Student: The target is a protein of the thioesterase superfamily, a 4-hydroxybenzoyl-CoA thioesterase from Alphaproteobacteria.

Target sequence: MTQRHLDGEIRDGRHHMQVRVYYEDTDFSGIVYHANYLRFMERGRTNHLRLMGAEQHALFAEAASEAPGFAFVVRSMTLDFLRPARMDDVLDVVTWPVVVKGASITLAQEVRRGEDLLVKADVRVAFISGGRAQPIPKALRDLMKADLA

Starting minibinder: SETASARLSPEELARYGISPNGEPAKLLIPENGRLREIDPAEAFRRPFTVKLEFDPVDPDHTEVRVTRF

Here is the predicted structure of the unmutated complex.
């Protein structure tokens, strides 16, 4: 029996995590509020980075030394809202890179209920250190490129 | 498609749950040349596509630009 841990898992270059919808995530009619999909996807991006850091600790320690306090900051999102989620649904949040540039990455994200695609997004993030966009350290950029579809 | 934008202060960003990195807790959409908060029930009547852009224009303001297709 497979256990899902808090950070999710990477399978075939894609990060997966599950989110259960609670009553607090929905409006009065039991439909998930649109902005909560963005929160679920943000958790997906955060957990994806955390898991990579745990699996590639030396690489991330080197990147943090070269770019102290680095963060990936959202510069744009394109969101397709296709079908609603409801109270008690279990959602699969899927994240993977589709474009890797020198100082930015475009991620694809999906929110699914089983085989049903509920929301999809393209998210462009900039690599920020010292309060400004900077080139992504090569080792980290190469790690991201390894997951390109 | 319709596009609207607003320059938001930290207080306005926080009221909409928008972090400095552009992650909104409430979704804004364009309507009649202005941004408004989307009603979840309205959005689920039909599929739609929206693009959000976040441009930090100074330490106290972020330009948020939203296009609805």
């Amino acid at each position: 029996m497979t256990q899902r841990h808090l950070d999710g898992e990477i399978r075939d270059g894609r990060h997966h995590m599950q989110v259960r919808v609670y009553y607090e995530d929905t409006d009065f009619s039991g439909i998930v509020y649109h902005a909560n999909y963005l929160r679920f996807m943000e958790r997906g991006r955060t957990n994806h980075l955390r898991l990579m850091g745990a699996e590639q600790h030396a690489l991330f320690a080197e990147a943090a030394s070269e770019a102290p306090g680095f963060a990936f900051v959202v510069r744009s999102m394109t969101l397709d809202f296709l079908r609603p989620a409801r109270m008690d649904d279990v959602l699969d949040v899927v994240t993977w890179p589709v474009v890797v540039k020198g100082a930015s990455i475009t991620l694809a994200q999906e929110v699914r209920r089983g085989e049903d695609l509920l929301v999809k997004a393209d998210v462009r993030v900039a690599f920020i250190s010292g309060g400004r966009a900077q080139p992504i350290p090569k080792a980290l950029r190469d790690l991201m490129k390894a997951d390109l579809a | 498609s319709e596009t609207a934008s607003a320059r938001l202060s930290p207080e306005e960003l926080a009221r909409y749950g928008i972090s400095p990195n552009g992650e909104p807790a409430k979704l804004l959409i364009p309507e009649n040349g202005r941004l408004r908060e989307i009603d979840p029930a309205e959005a689920f009547r039909r599929p739609f596509t929206v693009k959000l852009e976040f441009d930090p224009v100074d330490p106290d303001h972020t330009e948020v630009r939203v296009t609805r297709f």

Tutor: Every structure and outcome here is a computed prediction about the interface, not a laboratory measurement.

Student: The first candidate carries N21Q and L27E, both in binder loops. How does it fare?

Tutor: It comes out far behind the starting design in the prediction. Binder N21 makes a backbone hydrogen bond with target V74, whereas Q21 only grazes V73 and V74. E27 rests against the target's H34 and F81 as leucine does, but brings a charge to an aromatic patch. Either change could be costly, and this pair cannot separate them.

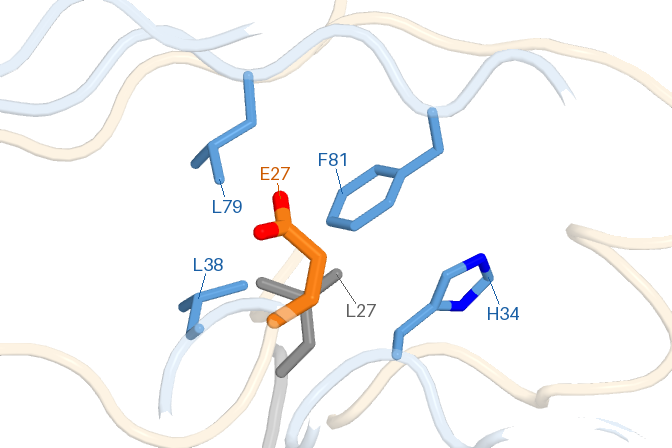
L27E near target H34, L38, L79 and F81, with the old side chain in gray, the new one in orange and target residues in blue. Throughout, dashed lines are the polar contacts of just the one model drawn; the text counts only contacts that most of the models share.

Student: What about L27V on its own?

Tutor: That is predicted to be neutral. Valine keeps the contact with target H34 and trades F81 for L38, while binder F44 moves from target I31 to F81 and R83. A smaller hydrophobic residue seems tolerable as the packing rearranges. The starting design remains the current lead.

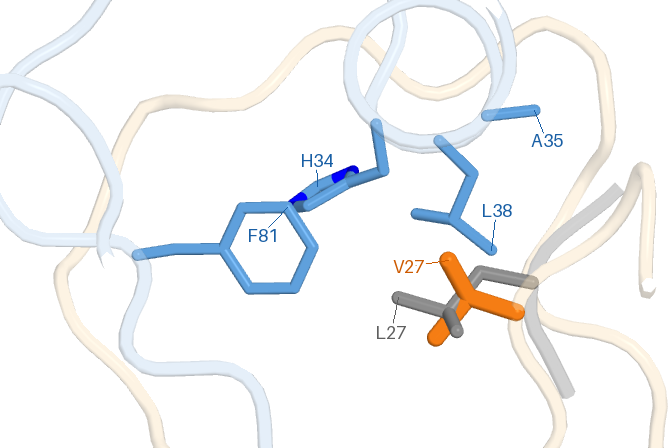
L27V with target H34, A35, L38 and F81.

Student: And F54Q, in the binder's fourth strand?

Tutor: Computed binding goes down sharply. Glutamine keeps the backbone hydrogen bond to target R75 and adds another bond to that residue, but gives up the ring's packing against V74. The pose shifts, and binder E23, P24 and L27 lose contact with target E42, L38 and F81, respectively. The phenylalanine probably acts as a hydrophobic anchor that a polar bond cannot replace.

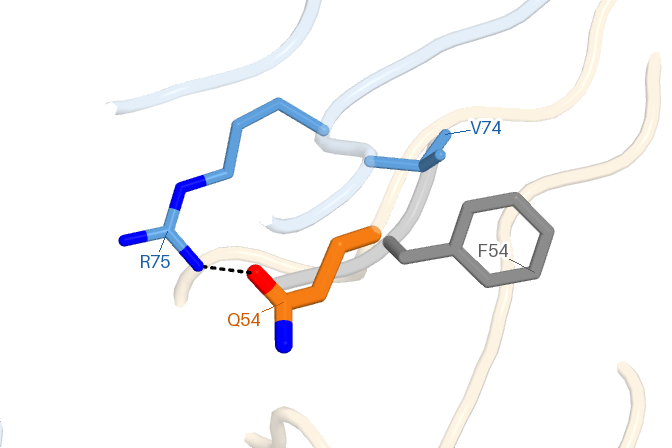
F54Q beside target V74 and R75.

Student: In the same strand, what do F48Y and T49Y do together?

Tutor: They are predicted to destabilize the complex. Y48 retains its packing and backbone bond with target F81 but no longer reaches H34. Y49 lies across target T78, L79 and D80, without threonine's hydrogen bond to D80. The extra surface apparently fails to make up for those losses, though neither mutation can be singled out.

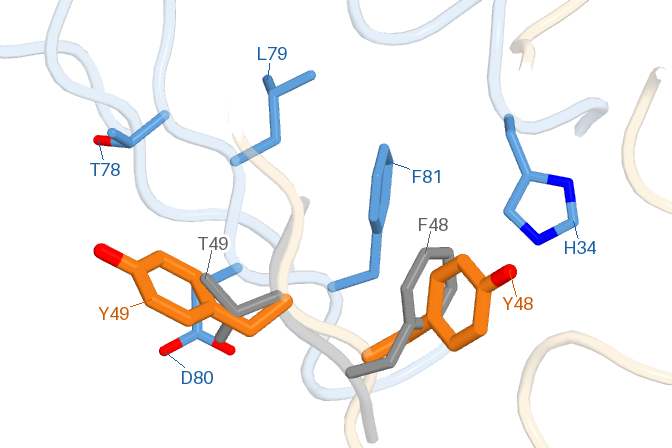
F48Y and T49Y with target H34, T78, L79, D80 and F81.

Student: How does the loop mutation A43T do?

Tutor: It comes out level with the current lead. Threonine touches target H34 as alanine does and also hydrogen bonds to it, while binder T49 stops packing against target D80. The two changes may offset each other. We keep alanine.

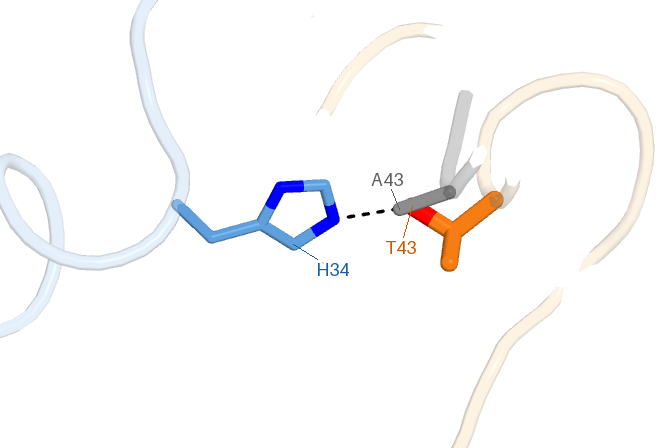
A43T next to target H34.

Student: And D39N, also in a binder loop?

Tutor: Computed binding is essentially unchanged, so it is not adopted. Neither aspartate nor asparagine makes a lasting contact with the target, which probably explains why removing the charge matters so little.

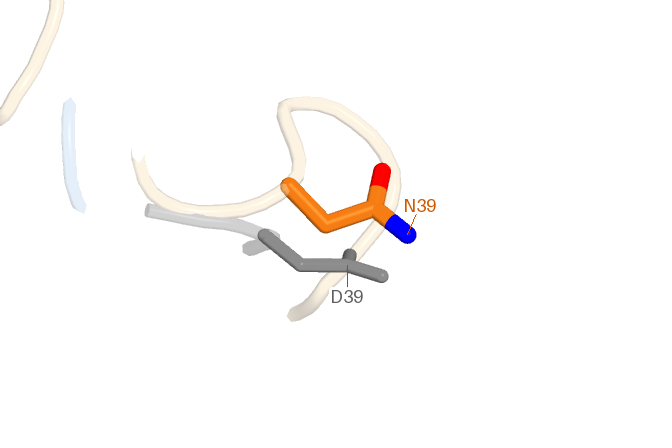
D39N, with the old binder overlaid on the new pose and no target residue near enough to show.

Student: What happens with P24L?

Tutor: It is predicted to be beneficial, and this candidate becomes the current lead. Both proline and leucine pack from the binder loop onto L38, in a target helix. With the partner unchanged, the reason is an inference: the longer, more flexible leucine may cover that hydrophobic side chain better, or removing proline may let the loop settle.

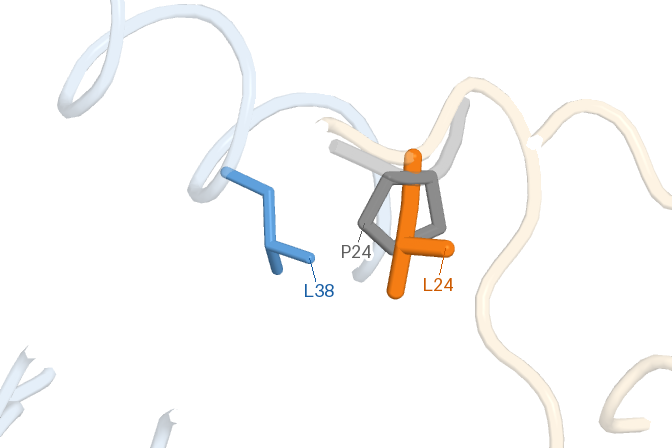
P24L against target L38.

Student: With L24 in place, what does A43L do?

Tutor: The prediction is neutral, so the current lead stands. Leucine extends the loop's contact from target H34 to F81. Elsewhere, binder E23 loses its salt bridge to target R45, and binder P20 takes over from N21 in the backbone bond to target V74. Position 43 evidently has room for a larger side chain, without a net gain.

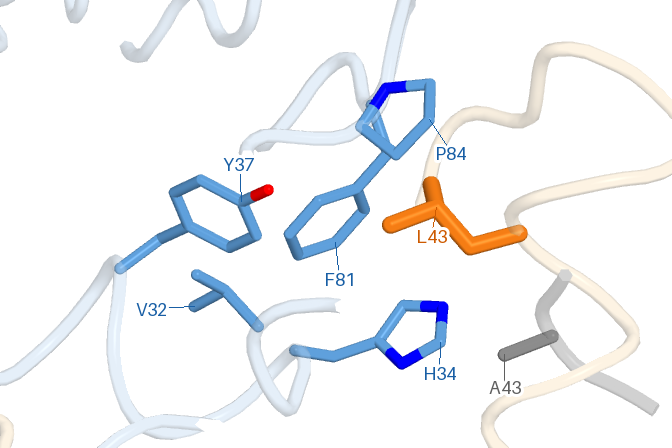
A43L among target V32, H34, Y37, F81 and P84.

Student: And A43E combined with F48R?

Tutor: That candidate comes out behind in the prediction. E43 still touches target H34. R48 keeps the strand's backbone bond to target F81 but loses phenylalanine's packing against both H34 and F81. Binder V50 also comes away from target L79, and binder E23 loses its salt bridge. Replacing an aromatic ring with a charge is a plausible cause, but E43 may contribute too.

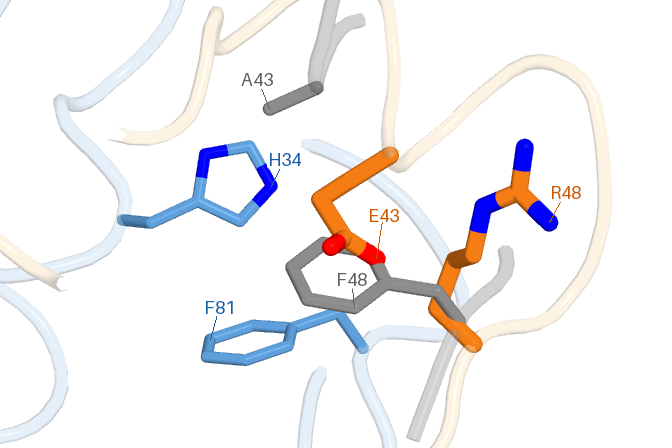
F48R and A43E with target H34 and F81.

Student: What about the neighboring binder loop mutations F44Q and R45G?

Tutor: Together they are predicted to stabilize the complex, and both pass into the current lead. Binder F44 packs against target I31, which Q44 merely brushes. The binder's R45 has no steady partner, and G45 only skims target I31 and P84. These contacts don't explain the gain. Glycine might let the loop adopt a more comfortable shape, but neither mutation is tested alone.

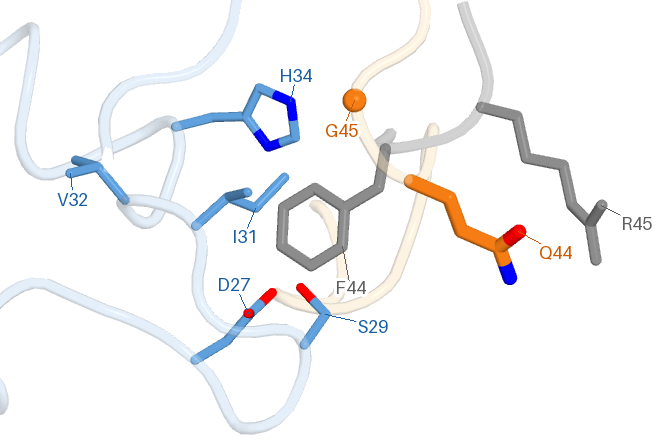
F44Q and R45G near target D27, S29, I31, V32 and H34.

Student: How does A25S fare on that background?

Tutor: Computed binding goes up, and S25 joins the current lead. In this binder loop, alanine lightly touches target A35 and R39, and serine adds an equally faint contact with Y33. A small hydroxyl group may suit this partly polar edge, but no new hydrogen bond to the target appears, so the cause is uncertain.

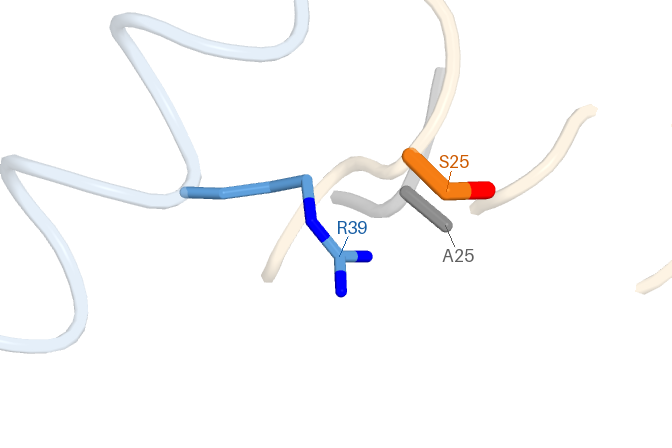
A25S near target R39.

Student: In the same loop, what does reversing a charge with E23K do?

Tutor: It is predicted to be deleterious. Binder E23 lies close to the like-charged target E42 but forms a salt bridge with target R45. Lysine still packs against E42, yet forms no salt bridge, and binder N21 loses its backbone bond to target V74. Those losses seem to outweigh any relief from repulsion.

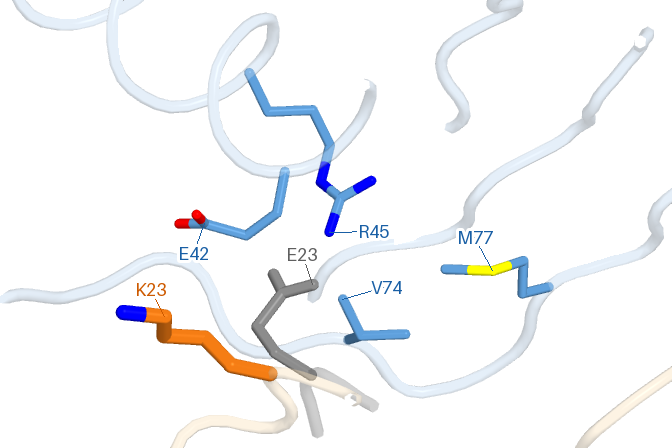
E23K with target E42, R45, V74 and M77.

Student: What about I38M, in a binder loop?

Tutor: It is predicted to make no real difference, so isoleucine stays. That residue only grazes target Y33 and H34, while M38 makes a backbone hydrogen bond to Y33. The same bond appears with isoleucine in the E23K candidate, so it probably reflects loop placement more than side-chain chemistry.

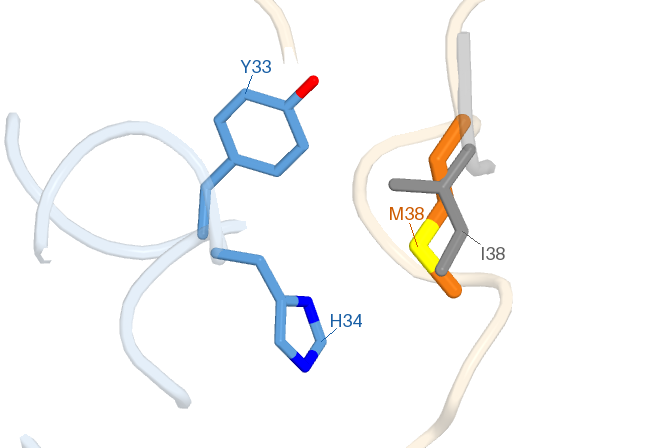
I38M beside target Y33 and H34.

Student: And A41K, a little further along?

Tutor: This candidate ties with the current lead in the prediction and is not carried forward. Alanine has no steady contact, whereas lysine reaches from the loop to target F28. A flexible side chain touching the rim of the site probably adds little.

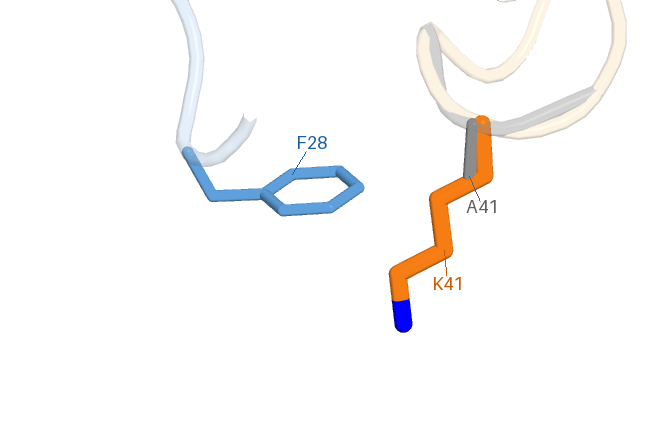
A41K with target F28.

Student: How does E23D do?

Tutor: Computed binding goes down. Aspartate keeps the negative charge and still sits against target E42, but its salt bridge is with target R39 instead of R45. The backbone bond to target V74 also passes from binder N21 to P20. Taken with E23K, this suggests that glutamate's length and charge both help position the loop. The R45 bridge may not be the whole explanation, since A43L loses it with no net predicted cost.

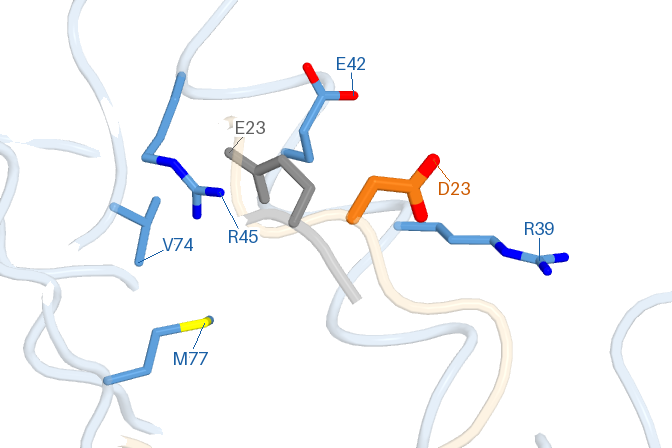
E23D among target R39, E42, R45, V74 and M77.

Student: What happens with K26L and A43D, both in binder loops?

Tutor: The pair comes out behind in the prediction. K26 lightly touches target Y33 and A35, and L26 just as lightly touches A35 and L38. Position 43 only brushes target H34, before and after. Such faint contacts don't account for the drop. Both candidates with an acid at 43 fall behind, but each carries a second mutation, so the acid is only a suspect.

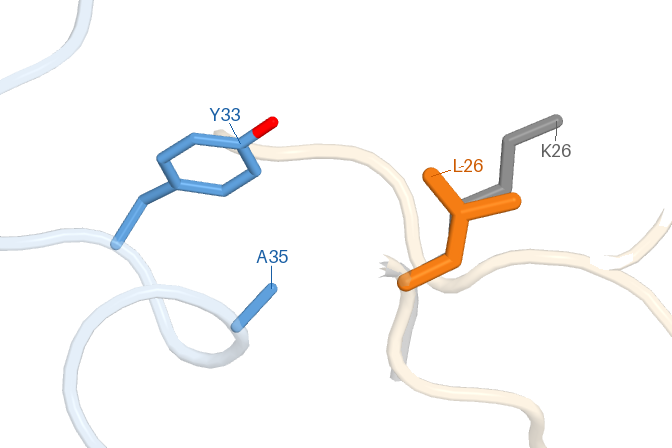
K26L near target Y33 and A35.

Student: Which design is best overall?

Tutor: The one carrying P24L, A25S, F44Q and R45G. It comes out far ahead of the starting design in the prediction, and its interface is modelled with confidence.

Final sequence: SETASARLSPEELARYGISPNGELSKLLIPENGRLREIDPAEAQGRPFTVKLEFDPVDPDHTEVRVTRF

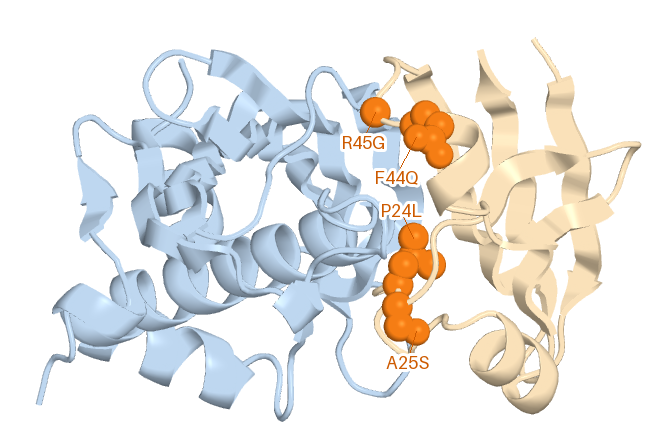
The whole final complex, with the target in pale blue, the binder in pale orange and side chains that differ from the start as orange spheres.

Student: So what does this target want from a binder?

Tutor: The predictions favor a strand that pairs with the target's own, through backbone bonds from binder F48, V50, L52 and F54 to target F81, L79, M77 and R75, respectively. Phenylalanine suits both ends, with F48 against target H34 and F81, and F54 against V74 and R75. Between them, binder T49 offers a hydrogen bond to target D80, and V50 packs on L79.

In the loops, they favor leucine at 24 against target L38, a hydrophobic residue at 27 near target H34, serine at 25, and glutamate at 23 within reach of target R45. Binder N21 holds target V74 through its backbone, while binder E37 and P40 meet target Y33. Q44 and G45 are favored as a pair, and binder positions 38, 39 and 41 tolerate the mutations tried.

The predictions argue against glutamine at 54 and against shortening or reversing the charge at 23. Less certainly, because the evidence comes from paired mutations, they discourage charges at 27, 43 and 48, beside the target's H34 and F81, and tyrosines at 48 and 49. A new contact alone is no reason to expect better computed binding, especially if existing packing is lost to make it.